The target was a putative PIN-family toxin component of a toxin-antitoxin system from the DPANN group.

Target sequence: MKVVLDTNVLVSATFWSVPSFQIMRLIDESKLELILSKDILIEYDFVVRSNEILDKITTMQQLAIAGAIQKILLKAKIIEPKIKLNVVKADPDDNIIIEAAVEGGADFIVSQDKHLTDLVAYGNIKILKPIEFLKILEREK

Starting minibinder sequence: PSEEELPDEIVHPIAERYRGVIEEVARENPDMARQVSKISDKDEFIRVARKYLGDDPYLLLFFYKGYQYLKSQ

Computed backbone of the complex, before any changes:
């Protein structure tokens, strides 16, 4: 089962926020395959190193972020999509998520972004909030 | 996580970006830094560091490999 997490889900998981953290634990346990693009990783790194976040966190939390980046790089299949999509006109960053999912052959996109979740799906790719995704995983056991 | 899951090509660039963080963690924990500066063995290093930095295995392994890398520069 292949999944793309949007940037905010990755950030939430890095700061141990449930339900995003629970999804990252399944990836760490190799129960899910994480698909990411280079563009998603660049955005993630930019967010977690932003002054807005750095001013609110301890040096120890910054070290934990470095550990989380290391884990993501080790566990994820990192791709560079060749396609360009204009599915979500209001937010070009959401198209980057869809491009990664299409090119990576993902089964799911996990996002809190209403622009993405309102699509419900893109082709065979289902778009779900983190809590909804975990509920589906529980049912399919 | 095992040391085999964290190759130097992944750790070293991150350690360079987070050099100031690694150095400040060591400065904030001088008793830890004094002890781990003398330890090369991973399990012994992590056993000492865990007492100061907590139980996050990816944090601890990153600190071990990052600290050793930066010290060798």
């Amino acid at each position: 089962m292949k999944v793309v997490l949007d940037t905010n889900v990755l950030v939430s998981a890095t700061f141990w926020s449930v339900p995003s953290f629970q999804i990252m634990r399944l990836i760490d346990e190799s129960k899910l395959e994480l698909i990411l693009s280079k563009d998603i990783l660049i955005e993630y790194d930019f967010v977690v190193r932003s002054n807005e976040i750095l001013d609110k966190i301890t040096t120890m939390q910054q070290l934990a972020i470095a550990g989380a980046i290391q884990k993501i790089l080790l566990k994820a299949k990192i791709i560079e999509p060749k396609i360009k999509l204009n599915v979500v006109k209001a937010d070009p960053d959401d198209n980057i998520i869809i491009e990664a999912a299409v090119e990576g052959g993902a089964d799911f996109i996990v996002s809190q972004d209403k622009h993405l979740t309102d699509l419900v799906a893109y082709g065979n790719i289902k778009i779900l909030k983190p809590i909804e995704f975990l509920k589906i995983l529980e049912r399919e056991k | 996580p095992s040391e085999e899951e964290l190759p130097d090509e992944i750790v070293h660039p991150i350690a360079e970006r987070y050099r100031g963080v690694i150095e400040e963690v060591a400065r904030e924990n001088p008793d830890m830094a004094r002890q781990v500066s003398k330890i090369s063995d991973k399990d012994e290093f992590i056993r000492v560091a865990r007492k100061y930095l907590g139980d996050d295995p990816y944090l601890l392994l990153f600190f071990y490999k990052g600290y050793q890398y930066l010290k060798s520069q």

All structures and effects described here were predicted by computation, and none was confirmed by experiment.

Y18G, in the binder's first helix, greatly reduced predicted binding relative to the starting design, which remained the baseline. The tyrosine had rested against target R49, A66 and I69, whereas the glycine variant could not be placed reliably. Glycine probably both emptied this site and weakened the helix.

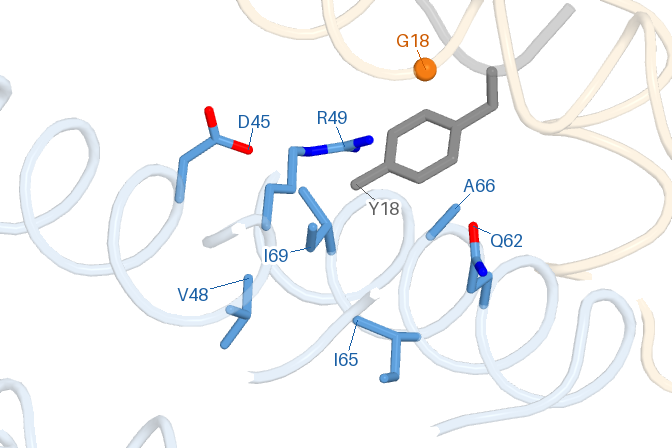
Y18G is shown near target R49, A66 and I69, with the old side chain gray, the new orange and target residues blue. The close-ups each come from a single predicted structure, whose polar contacts are dashed; a bond that most other predictions lack is treated as absent in the text.

P13Y/I14L/K65R outperformed the baseline in silico and took its place. In the first helix, binder L14 kept only target I69 of the isoleucine's partners A66, I69 and Q70. Neither position 13 nor position 65, in the fourth helix, touched the target steadily before or after. The contacts did not explain the gain, and no single replacement could be credited.

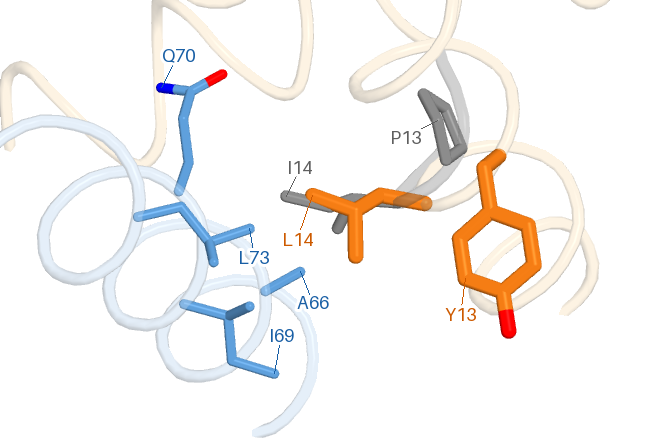
I14L and P13Y are shown with target A66, I69, Q70 and L73.

F62W, in the fourth helix, was predicted to impair binding severely and was discarded. Tryptophan retained the phenylalanine's contacts with target L63 and A66 and added Q70, but binder V25 lost touch with target L63. The larger ring may have crowded a closely fitted site.

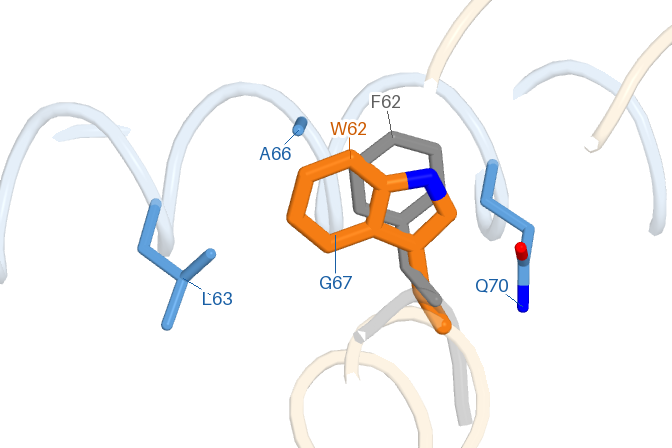
F62W is shown with target L63, A66, G67 and Q70.

E5N/I22R/F62K underperformed by a wide margin in silico and was also dropped. Binder E5 and I22, in the first helix, had only grazed target L74 and L63, respectively, and the variant had no dependable placement. A charge on the nonpolar patch formerly covered by binder F62 was a plausible cause, though not an isolated one.

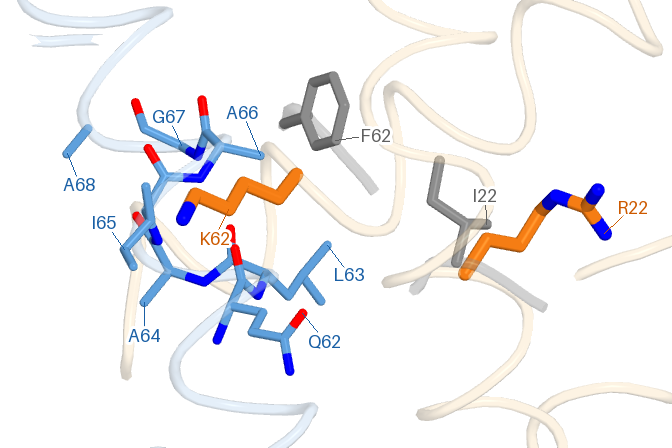
F62K and I22R are shown near target L63 and A66, with the variant laid onto the earlier design's pose.

With P7K, in the first helix, predicted binding was improved, and the variant became the baseline. Proline had made no steady contact, whereas lysine lay against target L73 and I78. Binder E3 gained a hydrogen bond to the target I78 backbone, binder I10 reached target L41 and L73, and binder L6 left target Q70, L73 and L74. The long lysine side chain, or the removal of proline, appeared to reseat this end of the helix.

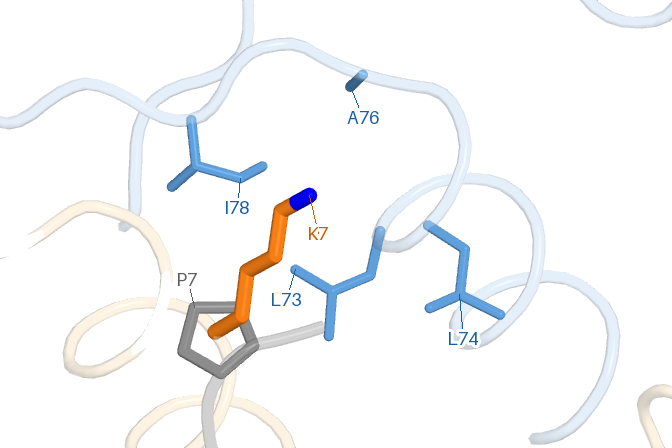
P7K is shown with target L73, L74, A76 and I78, with the old binder laid onto the new pose.

I10V/L59A/L61H sharply reduced predicted binding and was rejected. Binder V10 kept target L73 but lost K38 and L41. In the fourth helix, binder A59 still met target L63 and A64, while binder H61 hydrogen-bonded to target Q70, against which leucine had packed. Binder E3 and K7 both lost target I78. Smaller nonpolar side chains may have loosened the fit, but the three effects could not be separated.

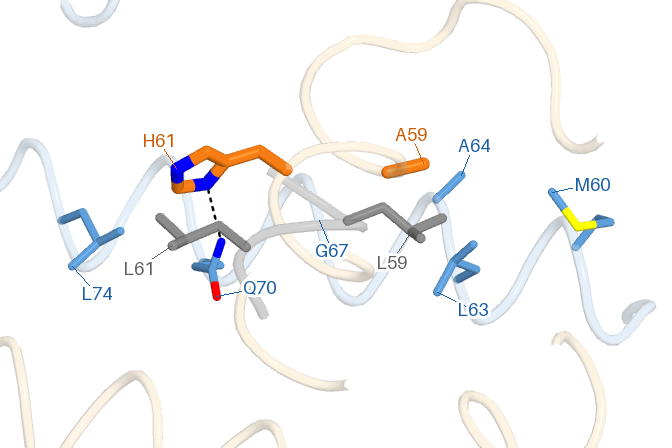
L59A and L61H are shown with target L63, A64 and Q70.

L61E alone underperformed the baseline in silico and was not kept. Glutamate hardly reached target Q70, and binder Y58 lost target L74. Leucine's branched, nonpolar side chain seemed better suited to lying against the glutamine.

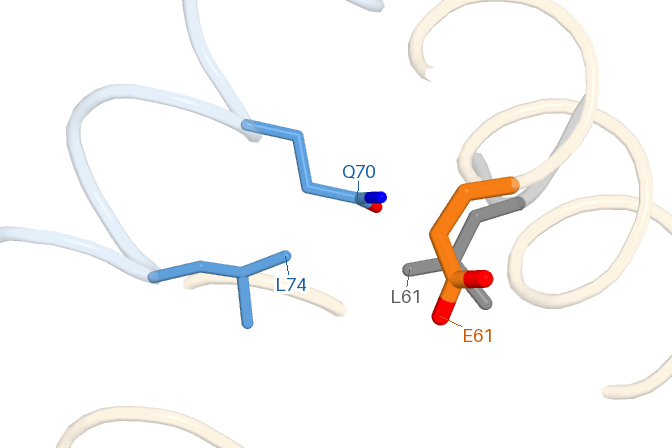
L61E is shown with target Q70 and L74.

V25I, in the first helix, left predicted binding essentially unchanged, so valine stayed. Isoleucine exchanged contact with target L63 for T59 and M60, apparently an even trade between similar nonpolar side chains.

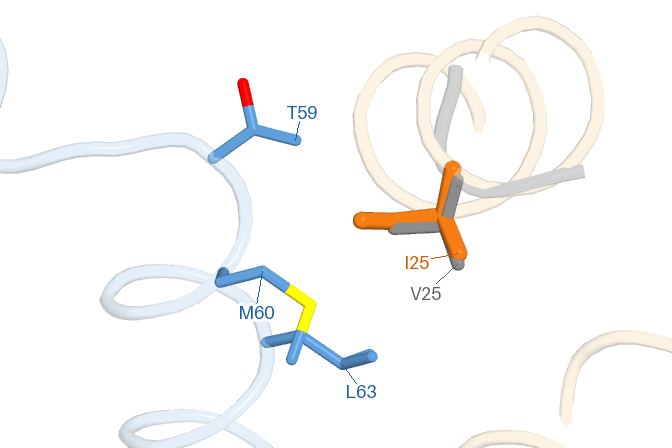
V25I is shown with target T59, M60 and L63.

L61K was predicted to impair binding and was set aside. Like glutamate, lysine only brushed target Q70, and binder Y58 again lost target L74. That both charges fared poorly pointed to lost leucine packing rather than the sign of the charge.

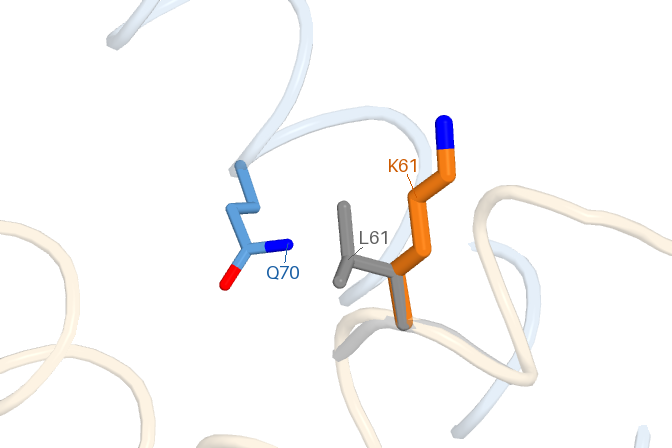
L61K is shown with target Q70, with the old binder laid onto the new pose.

For Y18N/E24R/L61M, predicted binding was reduced, and the baseline stood. Binder Y18 had hydrogen-bonded to target D45 and leaned on R49 and A66, whereas asparagine offered only a hydrogen bond to R49. Binder R24, in the first helix, preserved the glutamate's packing and hydrogen bond with target T59, while binder M61 scarcely met target Q70. Lost packing at either 18 or 61 could have accounted for the decline.

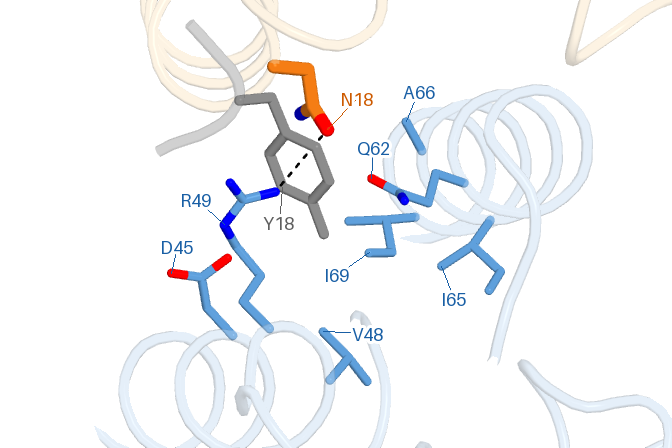
Y18N is shown with target D45, R49 and A66.

L53R, in the third helix, was predicted to impair binding drastically and was discarded. Leucine had contacted target M60, and with arginine no trustworthy arrangement of the complex emerged. A long, charged side chain was probably a poor partner for the nonpolar methionine.

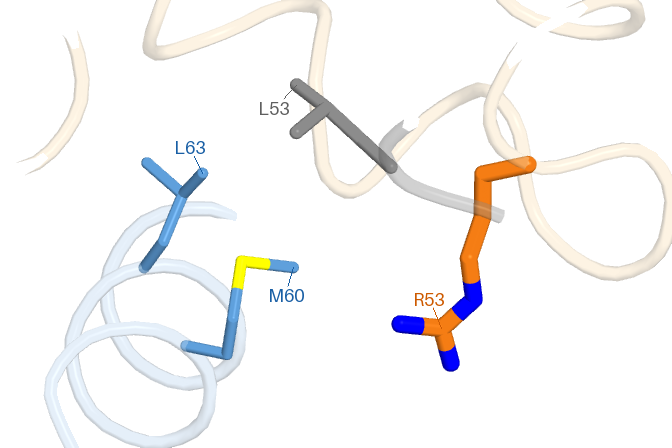
L53R is shown with target M60 and L63, with the variant laid onto the earlier design's pose.

L6K, early in the first helix, underperformed in silico and was not adopted. Leucine had lain along target loop residues I78, I79 and E80. Lysine made no lasting contact despite the nearby glutamate, suggesting that nonpolar packing mattered more here than a possible charge pair.

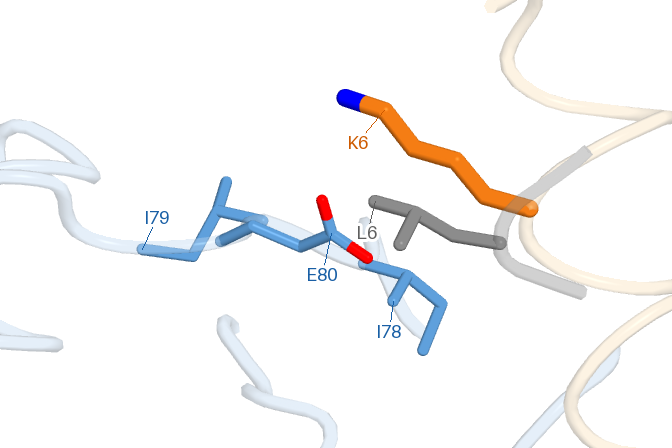
L6K is shown with target I78, I79 and E80.

P1F, at the binder's N-terminus, reduced predicted binding, so proline was retained. Both residues merely skimmed target E80, and binder L59 gained target M60. The contacts offered no explanation for the decline.

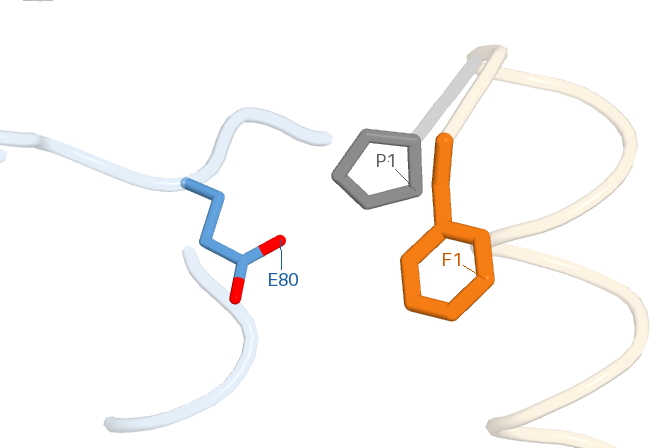
P1F is shown with target E80.

Y13H was predicted to impair binding and was rejected. In the current baseline, binder Y13 had come to rest against target I42 and D45, whereas histidine held neither. The smaller, more polar ring probably could not cover the same surface.

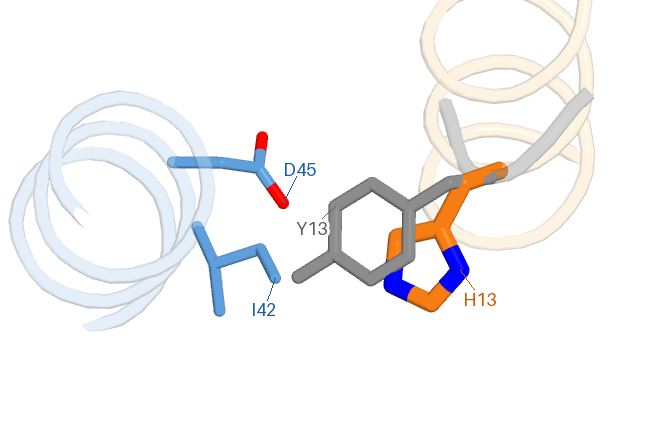
Y13H is shown with target I42 and D45.

R17S, in the first helix, outperformed the baseline in silico and was carried forward. Arginine had formed a salt bridge with target D45 but sat close to the like charge of R49. Serine hydrogen-bonded to both and nestled against R49, while binder Y13 gained a hydrogen bond to target D45 and binder V25 reached target M60. A small, neutral hydroxyl probably relieved the repulsion while satisfying both charged partners.

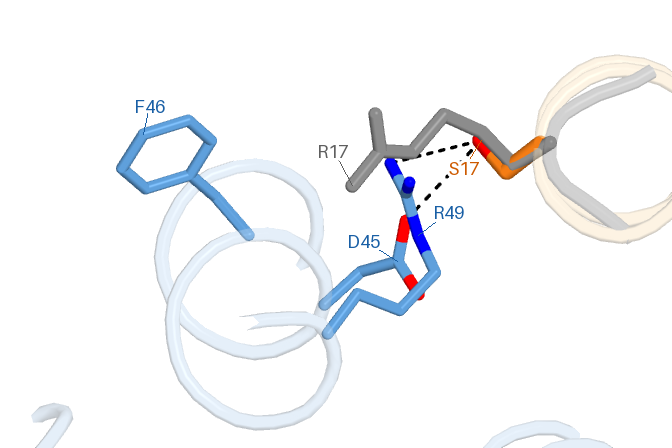
R17S is shown with target D45, F46 and R49.

With E28A, late in the first helix, predicted binding was about the same, and glutamate was kept. Neither residue engaged the target steadily, consistent with a position outside the interface.

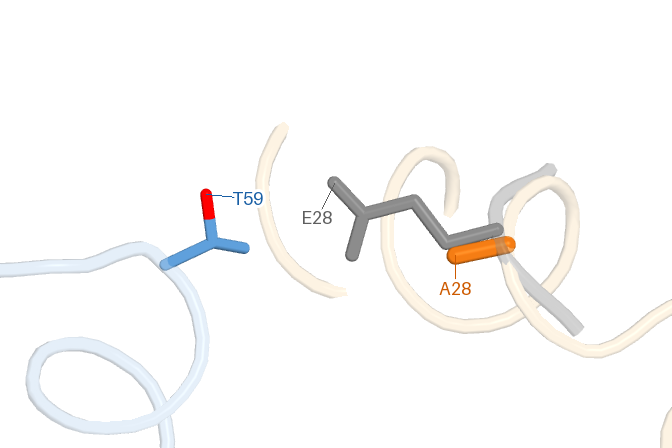
E28A is shown with target T59.

E3R greatly reduced predicted binding and was dropped. Glutamate had hydrogen-bonded to the target I78 backbone, whereas arginine only glanced off target A76 and K77. Further along the helix, binder I10, Y13 and L14 lost target K38, I42 and D45, respectively. Arginine cannot accept a hydrogen bond as a carboxylate does, and losing this anchor may have shifted the helix.

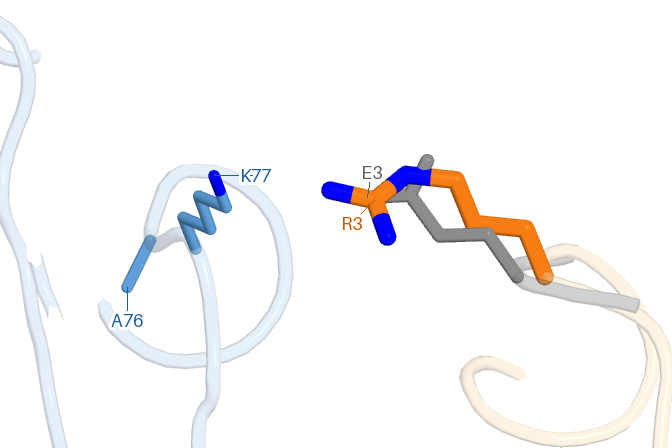
E3R is shown with target A76 and K77, with the old binder laid onto the new pose.

E9N, in the first helix, underperformed in silico and was not retained. The glutamate's salt bridge with target K38 disappeared, as did the hydrogen bond from binder Y13 to target D45. Asparagine, shorter and uncharged, evidently could not hold the lysine.

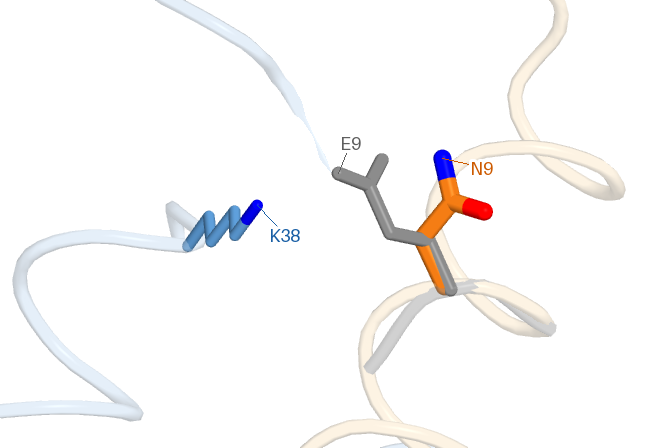
E9N is shown with target K38.

The best design overall carried P7K/P13Y/I14L/R17S/K65R. It far outperformed the starting design in silico, and its interface was predicted with confidence.

Final sequence: PSEEELKDEIVHYLAESYRGVIEEVARENPDMARQVSKISDKDEFIRVARKYLGDDPYLLLFFYRGYQYLKSQ

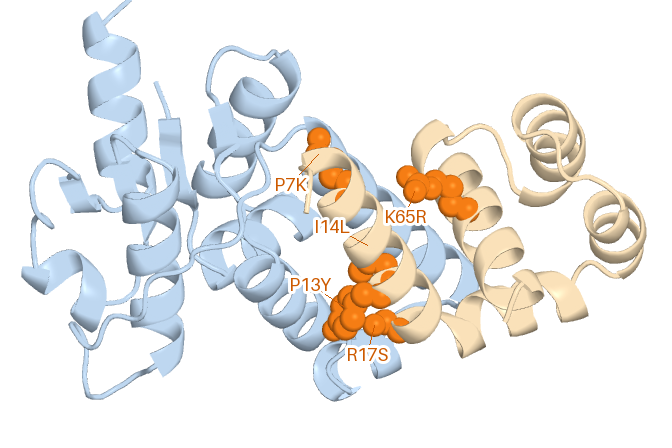
The whole final complex is shown with the target pale blue, the binder pale orange and side chains that differ from the start as orange spheres.

The predictions favored a binder that covered the target's helical surface from M60 to L74 with well-fitted nonpolar side chains. Binder L53 met target M60, binder F62 covered target L63 and A66, and binder L61 lay against target Q70, while position 25 accepted valine or isoleucine. Extra bulk at 62 and charge at 53 or 61 were disfavored.

Around target I42, D45 and R49, the predictions favored tyrosines at binder positions 13 and 18 and a small, neutral hydrogen-bonding residue at 17, rather than an arginine beside the target's own. At the start of the first helix, they favored binder E3 for the target I78 backbone, L6 and K7 for packing along the same target loop, and E9 for the charge of target K38. Shrinking either tyrosine, placing a positive charge at 3 or 6, or removing the negative charge at 9 was predicted to weaken binding.